# Designing a Minibinder for a Brevundimonas Adhesin-Like Protein

A tryptophan on a β-strand is the most distinctive residue of this site, where phenylalanines and a tyrosine sit among polar loops. The target is a surface-adhesin protein E-like domain-containing protein from Brevundimonas, and the binder is a helical miniprotein of 66 residues.

Target sequence: MLAILLAAALQTTAPQPDDHDLVLSSVGRFAVFADRTSLERDGEMVTIRALQVVEPGFEAGGRAYAGGWSNWRFDCAARTGDRLDFASLAEDGTEGPATPDSTPPAPVSPGGDMGDLFDIACAGARSEAETVTSVTAAVSRGRALLAELDGPGPTD

Starting binder: SALERIERLLLELEEASPNVALGTIFYFVQTYDEGRPPDFDDEEVMRELLERIERRLAEARAAQAQ

Co-folded model of the target and the binder:
């Protein structure tokens, strides 16, 4: 009981709390959360950030990461997606600098991770969709979901 | 093997810009059909991934030359 309370307290005091509205979009190689507080709409064009959460122990360049942020622009009429930039999320909660992405817009297939994200951005999430209010909660929840799938990390 | 080539190219990209390397992998996985991990035994998947990594590496090298 005391160890559980201390672990919960330590978890709530480590990373800076954020005011987010992060809705679970999909779980596969990554657990993907759409950040509805970042959603901006201009006619048929919608931009939204998505947080991709990776399993514990994911490393690159000698540094551990919790995931990454992708900033997406969707054309809701044409059903295309365009990643505007990417920023790493280090294990310690540090967000790296946003790196612009010049990849052209591409069609969004239904039924995949992109289709699920597109639907949230363009049509809205279902009312019973799972949400969390902080990046720390998203990482914890996403990792629990990834562990239930028993999937390996990016080493494939 | 194709996997070994991908690993070497990803390492080169990481040396130029770790953020770009991560972004390349995360983009490919996010946009892969049905959210499944890429099938590295599929020749078309491997060729597509190699082309994306090589493009990002060229972009990273060009940025370093500024």
């Amino acid at each position: 009981m005391l160890a559980i309370l201390l672990a919960a307290a330590l978890q709530t005091t480590a990373p800076q709390p954020d005011d987010h509205d992060l809705v679970l979009s999909s779980v596969g190689r990554f657990a993907v959360f759409a950040d509805r507080t970042s959603l901006e709409r201009d006619g048929e064009m919608v931009t939204i950030r998505a947080l991709q959460v990776v399993e514990p122990g994911f490393e690159a360049g000698g540094r551990a990461y919790a995931g990454g942020w992708s900033n997406w622009r969707f054309d809701c009429a044409a059903r295309t997606g365009d990643r505007l930039d990417f920023a790493s999320l280090a294990e310690d909660g540090t967000e790296g600098p946003a790196t612009p992405d010049s990849t052209p817009p591409a069609p969004v297939s239904p039924g995949g991770d992109m289709g699920d994200l597109f639907d949230i951005a363009c049509a809205g999430a279902r009312s019973e969709a799972e949400t969390v209010t902080s990046v720390t909660a998203a990482v914890s929840r996403g990792r629990a979901l990834l562990a239930e799938l028993d999937g390996p990390g990016p080493t494939d | 093997s194709a996997l070994e080539r991908i690993e070497r190219l990803l390492l080169e990209l990481e040396e130029a810009s770790p953020n770009v390397a991560l972004g390349t992998i995360f983009y490919f996985v996010q946009t892969y059909d049905e959210g499944r991990p890429p099938d590295f035994d599929d020749e078309e998947v491997m060729r597509e991934l190699l082309e994306r990594i090589e493009r990002r590496l060229a972009e990273a090298r060009a940025a370093q030359a500024q």

All structures and changes in binding here come from computation, not measurement. Each trial makes substitutions in the parent sequence, meaning the best binder so far.

## Trial 1: F26Q/E59N

The binder with F26Q/E59N is predicted to underperform the parent sequence by a wide margin. Binder Phe26, on helix 2, normally nestles among target Phe30, Val54, Phe58 and Phe86, while Glu59, on helix 3, hydrogen-bonds to target Ser102. The variant cannot be placed reliably on the target. Putting polar glutamine in a hydrophobic pocket is the likely cause, though neither substitution is tested alone. The parent stays.

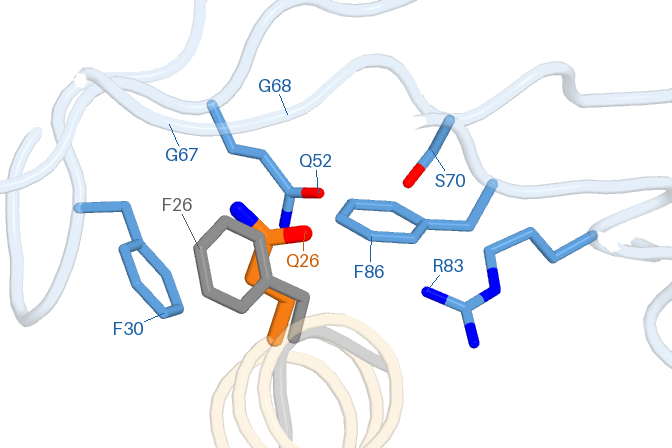
F26Q near target Phe30, Gln52 and Phe86, with the old side chain gray, the new one orange and target residues blue. Here and below, any dashes link polar atoms that lie close in one sampled model; the discussion ignores those that don't recur across predictions.

## Trial 2: P18L/L22I

On this prediction, P18L/L22I would make binding much stronger. Both positions lie on helix 2. Pro18 has no steady contact, whereas Leu18 reaches target Ala60 and Gly61. Ile22 keeps leucine's contacts with target Ala60, Tyr65 and Phe86 but gives up Phe58, and binder Glu15 gains a salt bridge to target Arg63. Added nonpolar cover of the loop may explain the gain, but the credit belongs to the pair. This becomes the parent sequence.

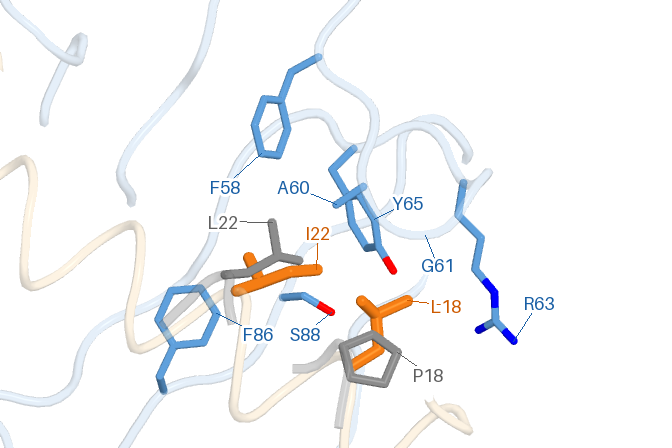
P18L/L22I beside target Ala60, Gly61, Tyr65 and Phe86.

## Trial 3: Y27A

The prediction for Y27A is a setback. Binder Tyr27, on helix 2, lies against target Trp72, Arg83 and Thr103, while alanine only grazes Arg83. An aromatic ring suits both tryptophan and the flat, charged end of arginine, and a methyl group probably cannot span this surface. Tyrosine is retained.

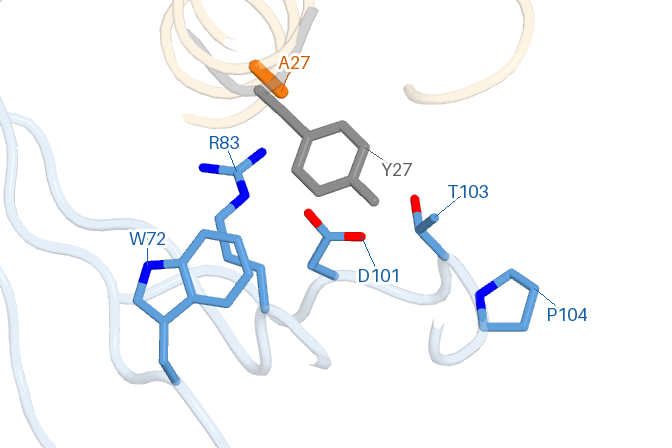
Y27A near target Trp72, Arg83 and Thr103.

## Trial 4: A60F

Swap in A60F and the modelled binder ends up stronger. Binder Ala60, on helix 3, has no steady contact, but phenylalanine reaches target Thr99. Binder Asn19 also gains hydrogen bonds to Thr99 and to the backbone of target Phe86 and Ser88. The ring may therefore both cover the threonine and steady the neighboring polar network. A60F is carried forward.

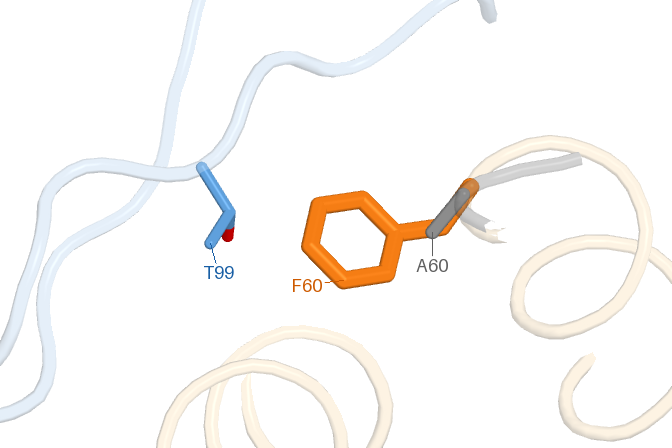
A60F beside target Thr99.

## Trial 5: L10V/E15L

With L10V/E15L, binding is expected to decrease relative to the parent sequence. On helix 1, the shorter Val10 loses leucine's contact with target Ala60. Position 15 trades contact with target Pro97 for contact with Arg63, whose charge leucine cannot complement. Binder Asn19 also loses part of its hydrogen bonding. Either substitution could be responsible, and neither is kept.

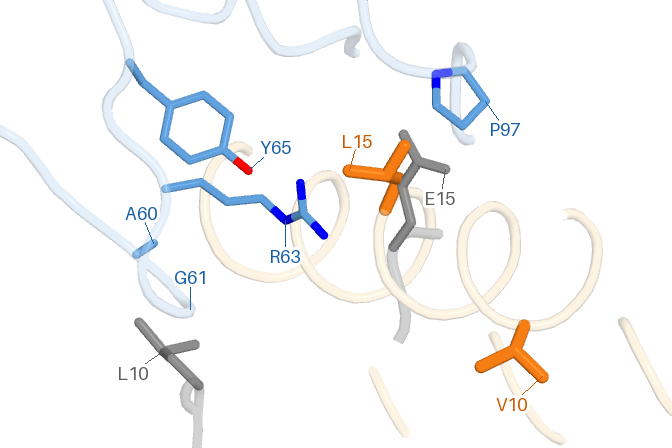
L10V/E15L near target Ala60, Arg63 and Pro97.

## Trial 6: Q30E/R56A

The binder with Q30E/R56A is predicted to match the parent sequence. On helix 2, Glu30 keeps glutamine's hydrogen bond to target Gln52 but leaves Met114. On helix 3, Ala56 gives up arginine's salt bridge to target Asp101 and hydrogen bond to Thr103. These polar links may be worth little because water competes for them, unless the substitutions offset each other. The parent stands.

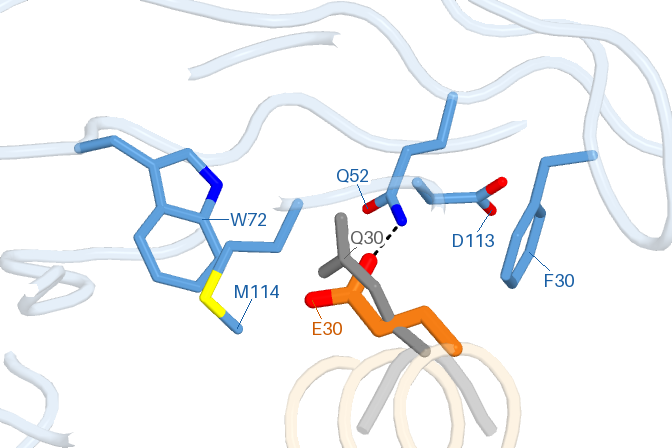
Q30E near target Gln52, Trp72 and Met114.

## Trial 7: D42N

On this prediction, D42N would leave binding about the same. Neither aspartate nor asparagine at this binder loop position makes steady contact with the target, so the lost charge apparently matters little. Asp42 remains.

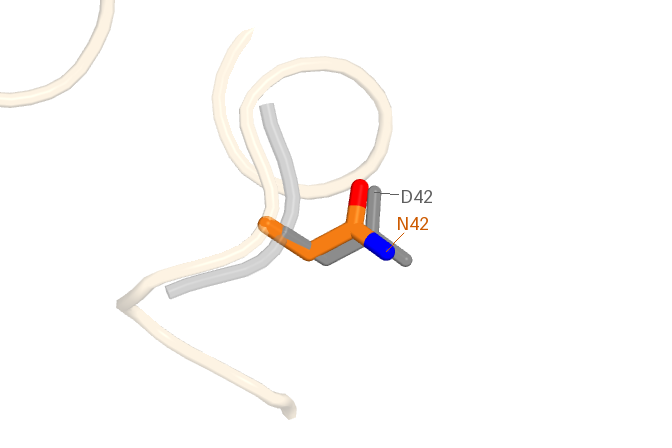
D42N, with no target residue close enough to be drawn.

## Trial 8: E15R/E34M

The computed result for E15R/E34M is a large setback. Binder Glu15 contacts target Pro97, whereas Arg15 brings a positive charge close to target Arg63. Loop position 34 just brushes target Ser109 before and after, while binder Glu59 and Phe60 lose their hold on target Ser102 and Thr99. Charge repulsion is the more plausible cause, although it is not isolated. The pair is dropped.

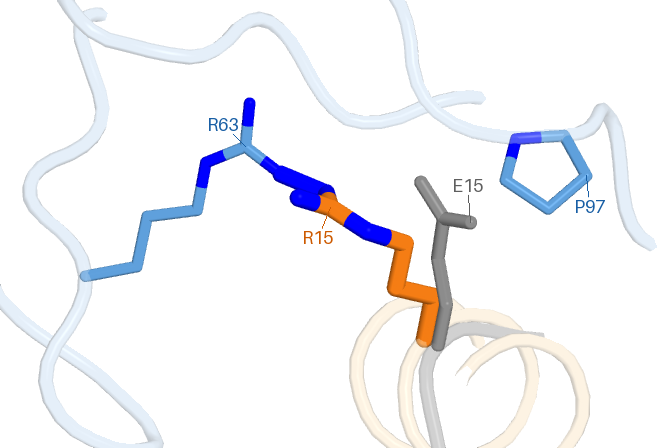
E15R near target Arg63 and Pro97.

## Trial 9: E12R/M46A

Introduce E12R/M46A and the result is a stronger predicted binder. Neither position 12, on helix 1, nor position 46, on helix 3, contacts the target steadily before or after. Elsewhere, the backbones of binder Val29, Tyr32 and Arg36 gain hydrogen bonds to target Arg29. The effect seems indirect, and the contacts do not show how it arises. This is the new parent sequence.

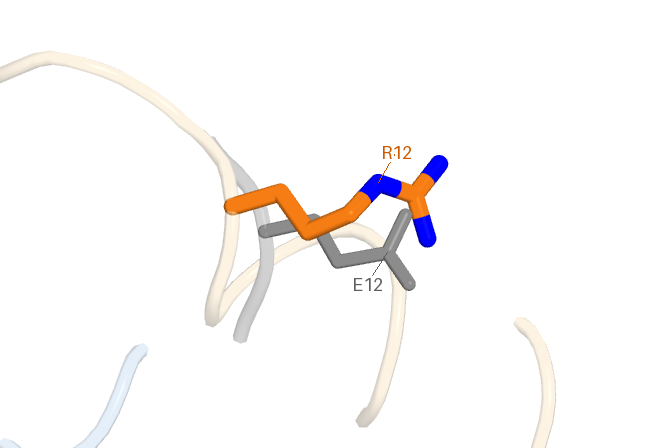
E12R, with no target residue near enough to be shown.

## Trial 10: F60T

Binding of the F60T variant is expected to fall below that of the parent sequence. Binder Phe60 now rests against target Thr99 and Pro100, and threonine holds neither. Like the original alanine, it is probably too short to reach this loop. Phenylalanine stays.

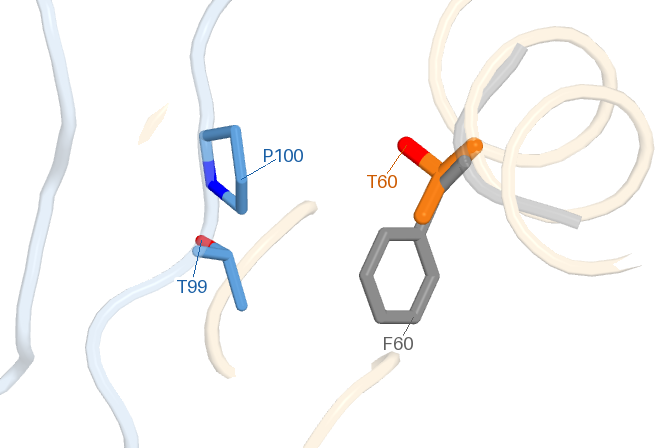
F60T beside target Thr99 and Pro100.

## Trial 11: Y32F/E59P

The binder with Y32F/E59P is predicted to underperform the parent sequence. Phe32 preserves the binder loop's backbone hydrogen bond to target Arg29, which needs no tyrosine hydroxyl. Pro59 loses glutamate's hydrogen bond to target Ser102 and may also distort helix 3. That makes proline the likelier cause, and neither substitution is adopted.

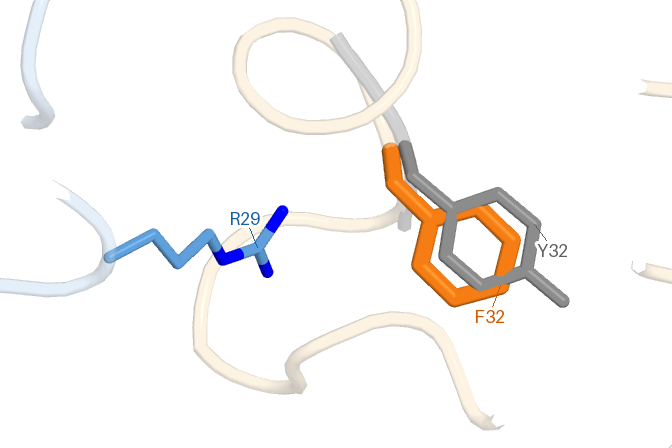
Y32F near target Arg29.

## Trial 12: L10V/L18E

On this prediction, L10V/L18E would make binding much weaker. Val10 keeps contact with target Ala60 this time. Glu18 exchanges leucine's contact with target Gly61 for a salt bridge to Arg63 and a hydrogen bond to Tyr65, while the binder's backbone bonds to target Arg29 are lost. The new polar links may not repay the cost of stripping water from a carboxylate, though Val10 could contribute too. The parent is unchanged.

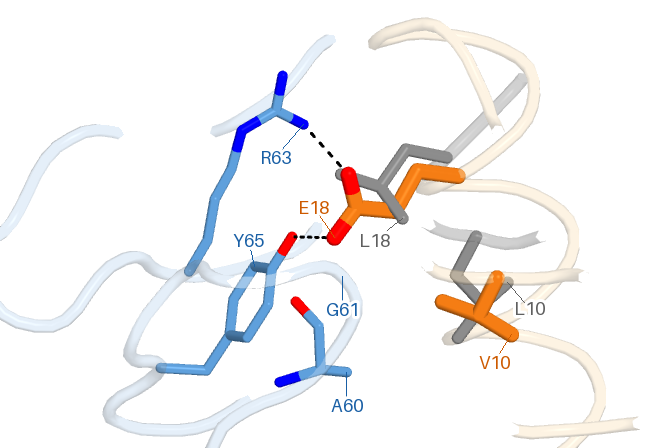
L10V/L18E near target Ala60, Gly61, Arg63 and Tyr65.

## Trial 13: Q30R/F60L

For Q30R/F60L, the prediction is a major setback. Binder Gln30 now touches target Asp113. Arginine forms a salt bridge there and also reaches target Phe30, Val32, Gln52 and Met114. Leu60 loses the ring's contacts with target Thr99 and Pro100, and some backbone bonds to Arg29 disappear. Both that lost packing and a charge among hydrophobic residues could hurt. The pair is discarded.

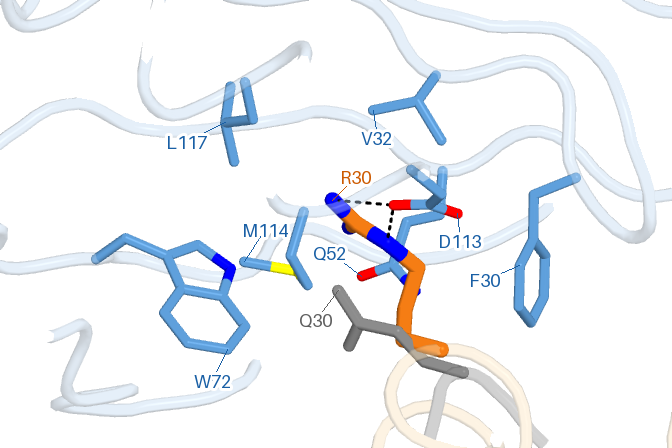
Q30R among target Phe30, Val32, Asp113 and Met114.

## Trial 14: Q30M/F60W

Swap in Q30M/F60W and the model binds much like the parent sequence. Met30 extends beyond target Asp113 to Val32, Trp72, Met114 and Leu117, a largely nonpolar patch suited to its flexible chain. Trp60 only skims target Thr99, so size alone does not reproduce phenylalanine's fit. A gain and a loss may cancel here. The parent is kept.

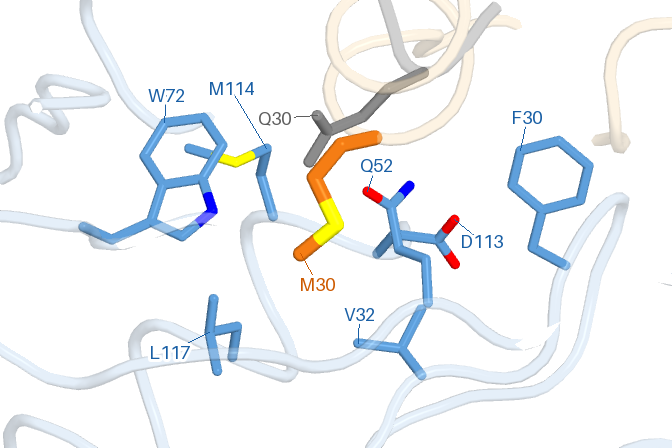
Q30M among target Val32, Trp72, Met114 and Leu117.

## Trial 15: I22W/R36Q

With I22W/R36Q, binding is expected to drop sharply relative to the parent sequence. Trp22 keeps isoleucine's partners and adds target Phe58, but binder Phe26 loses Phe58 and Leu10 loses target Ala60. In the binder loop, Gln36 lacks arginine's backbone bond to target Arg29. The bulky indole may be displacing its neighbors. Neither substitution is kept.

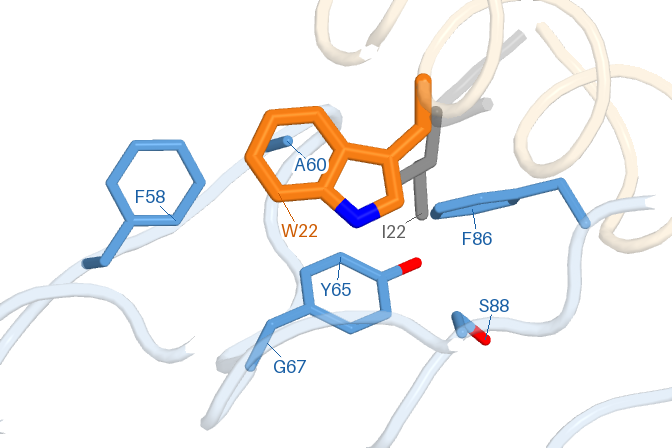
I22W against target Phe58, Ala60, Tyr65 and Phe86.

## Trial 16: I22W/Y32S

The binder with I22W/Y32S is predicted to fall far short of the parent sequence. Trp22 again adds target Phe58, and binder Leu10 again leaves target Ala60. Ser32 loses its backbone bond to target Arg29, as do binder Val29 and Arg36. The repeated pattern suggests that tryptophan crowds position 22, although it is never tested alone. The parent stays.

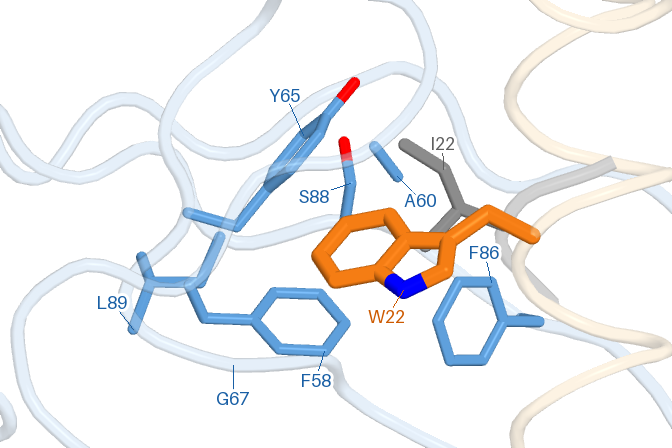
I22W near target Phe58, Tyr65, Phe86 and Ser88.

## Trial 17: G23Y/Y27S

On this prediction, G23Y/Y27S would weaken binding. Binder Gly23, on helix 2, offers a backbone hydrogen bond to target Arg83. Tyr23 instead lies against target Arg83 and Phe86 and hydrogen-bonds to Asp101. Ser27, like alanine earlier, gives up target Trp72 and Thr103. A ring at position 23 apparently does not replace the one at 27, so the pair is set aside.

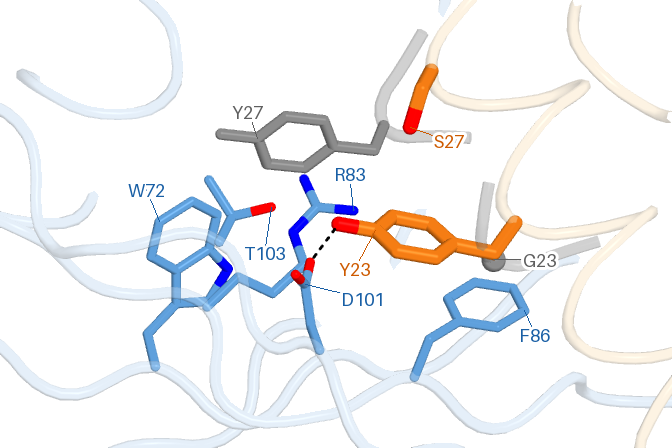
G23Y/Y27S near target Trp72, Arg83, Phe86 and Asp101.

## Trial 18: A16E/R36E

The computed result for A16E/R36E is a neutral change. On helix 2, Glu16 makes fuller contact with target Pro97 than alanine does. Glu36 keeps the bond to target Arg29 despite the charge reversal, consistent with an interaction made through the backbone. The parent stands.

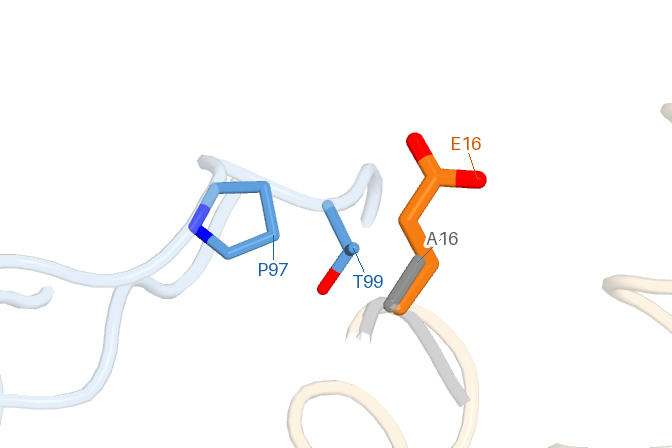
A16E beside target Pro97 and Thr99.

## Trial 19: D33S/R56K

Make D33S/R56K and predicted binding ends up about level with the parent sequence. Ser33 retains the binder loop's backbone bond to target Arg29. Lys56 keeps arginine's hydrogen bond to target Thr103 and adds links to Asp101 and Ser102. As in trial 6, polar contacts here seem to count for little. The parent is retained.

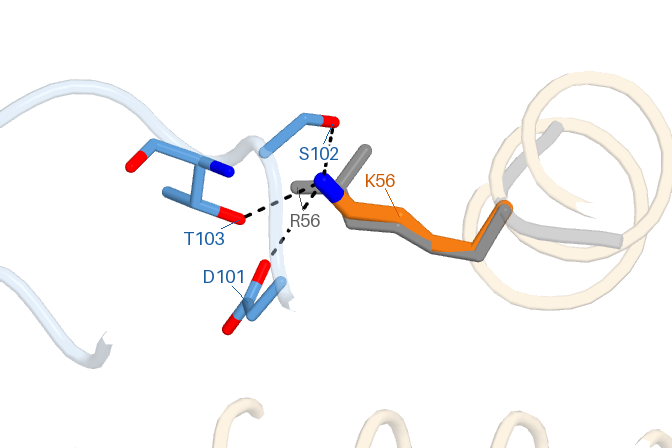
R56K near target Asp101, Ser102 and Thr103.

## What the target wants

The best design comes from trial 9 and carries E12R/P18L/L22I/M46A/A60F. It is predicted to bind far better than the start, with a confidently modelled interface.

Final binder: SALERIERLLLRLEEASLNVAIGTIFYFVQTYDEGRPPDFDDEEVARELLERIERRLAEFRAAQAQ

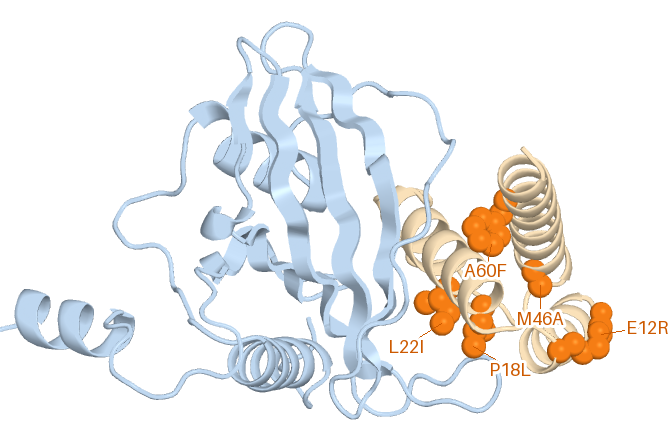
The final complex, with the target pale blue, the binder pale orange and side chains that differ from the start as orange spheres.

The predictions favor a largely hydrophobic face on binder helix 2. Phe26 fills the pocket around target Phe30, Phe58 and Phe86, and Tyr27 covers target Trp72 and Arg83. Medium aliphatic side chains, Leu18 and Ile22, suit the region around target Ala60, Gly61 and Tyr65, with Leu10 alongside. On helix 3, phenylalanine at position 60 gives the best modelled fit to target Thr99 and Pro100.

Around this core, the favored design has Asn19 hydrogen-bonding to the target backbone, glutamate at 15, and a loop whose backbone meets target Arg29. Positions 33, 42 and 56 appear tolerant, and position 30 accepts glutamate or methionine in the combinations tried.

The predictions disfavor small residues at 27 and 60. On the less certain evidence of paired substitutions, they also disfavor valine at 10, arginine at 15 or 30, glutamate at 18, tryptophan at 22, glutamine at 26 and proline at 59. Overall, they favor well-fitted nonpolar packing over extra salt bridges.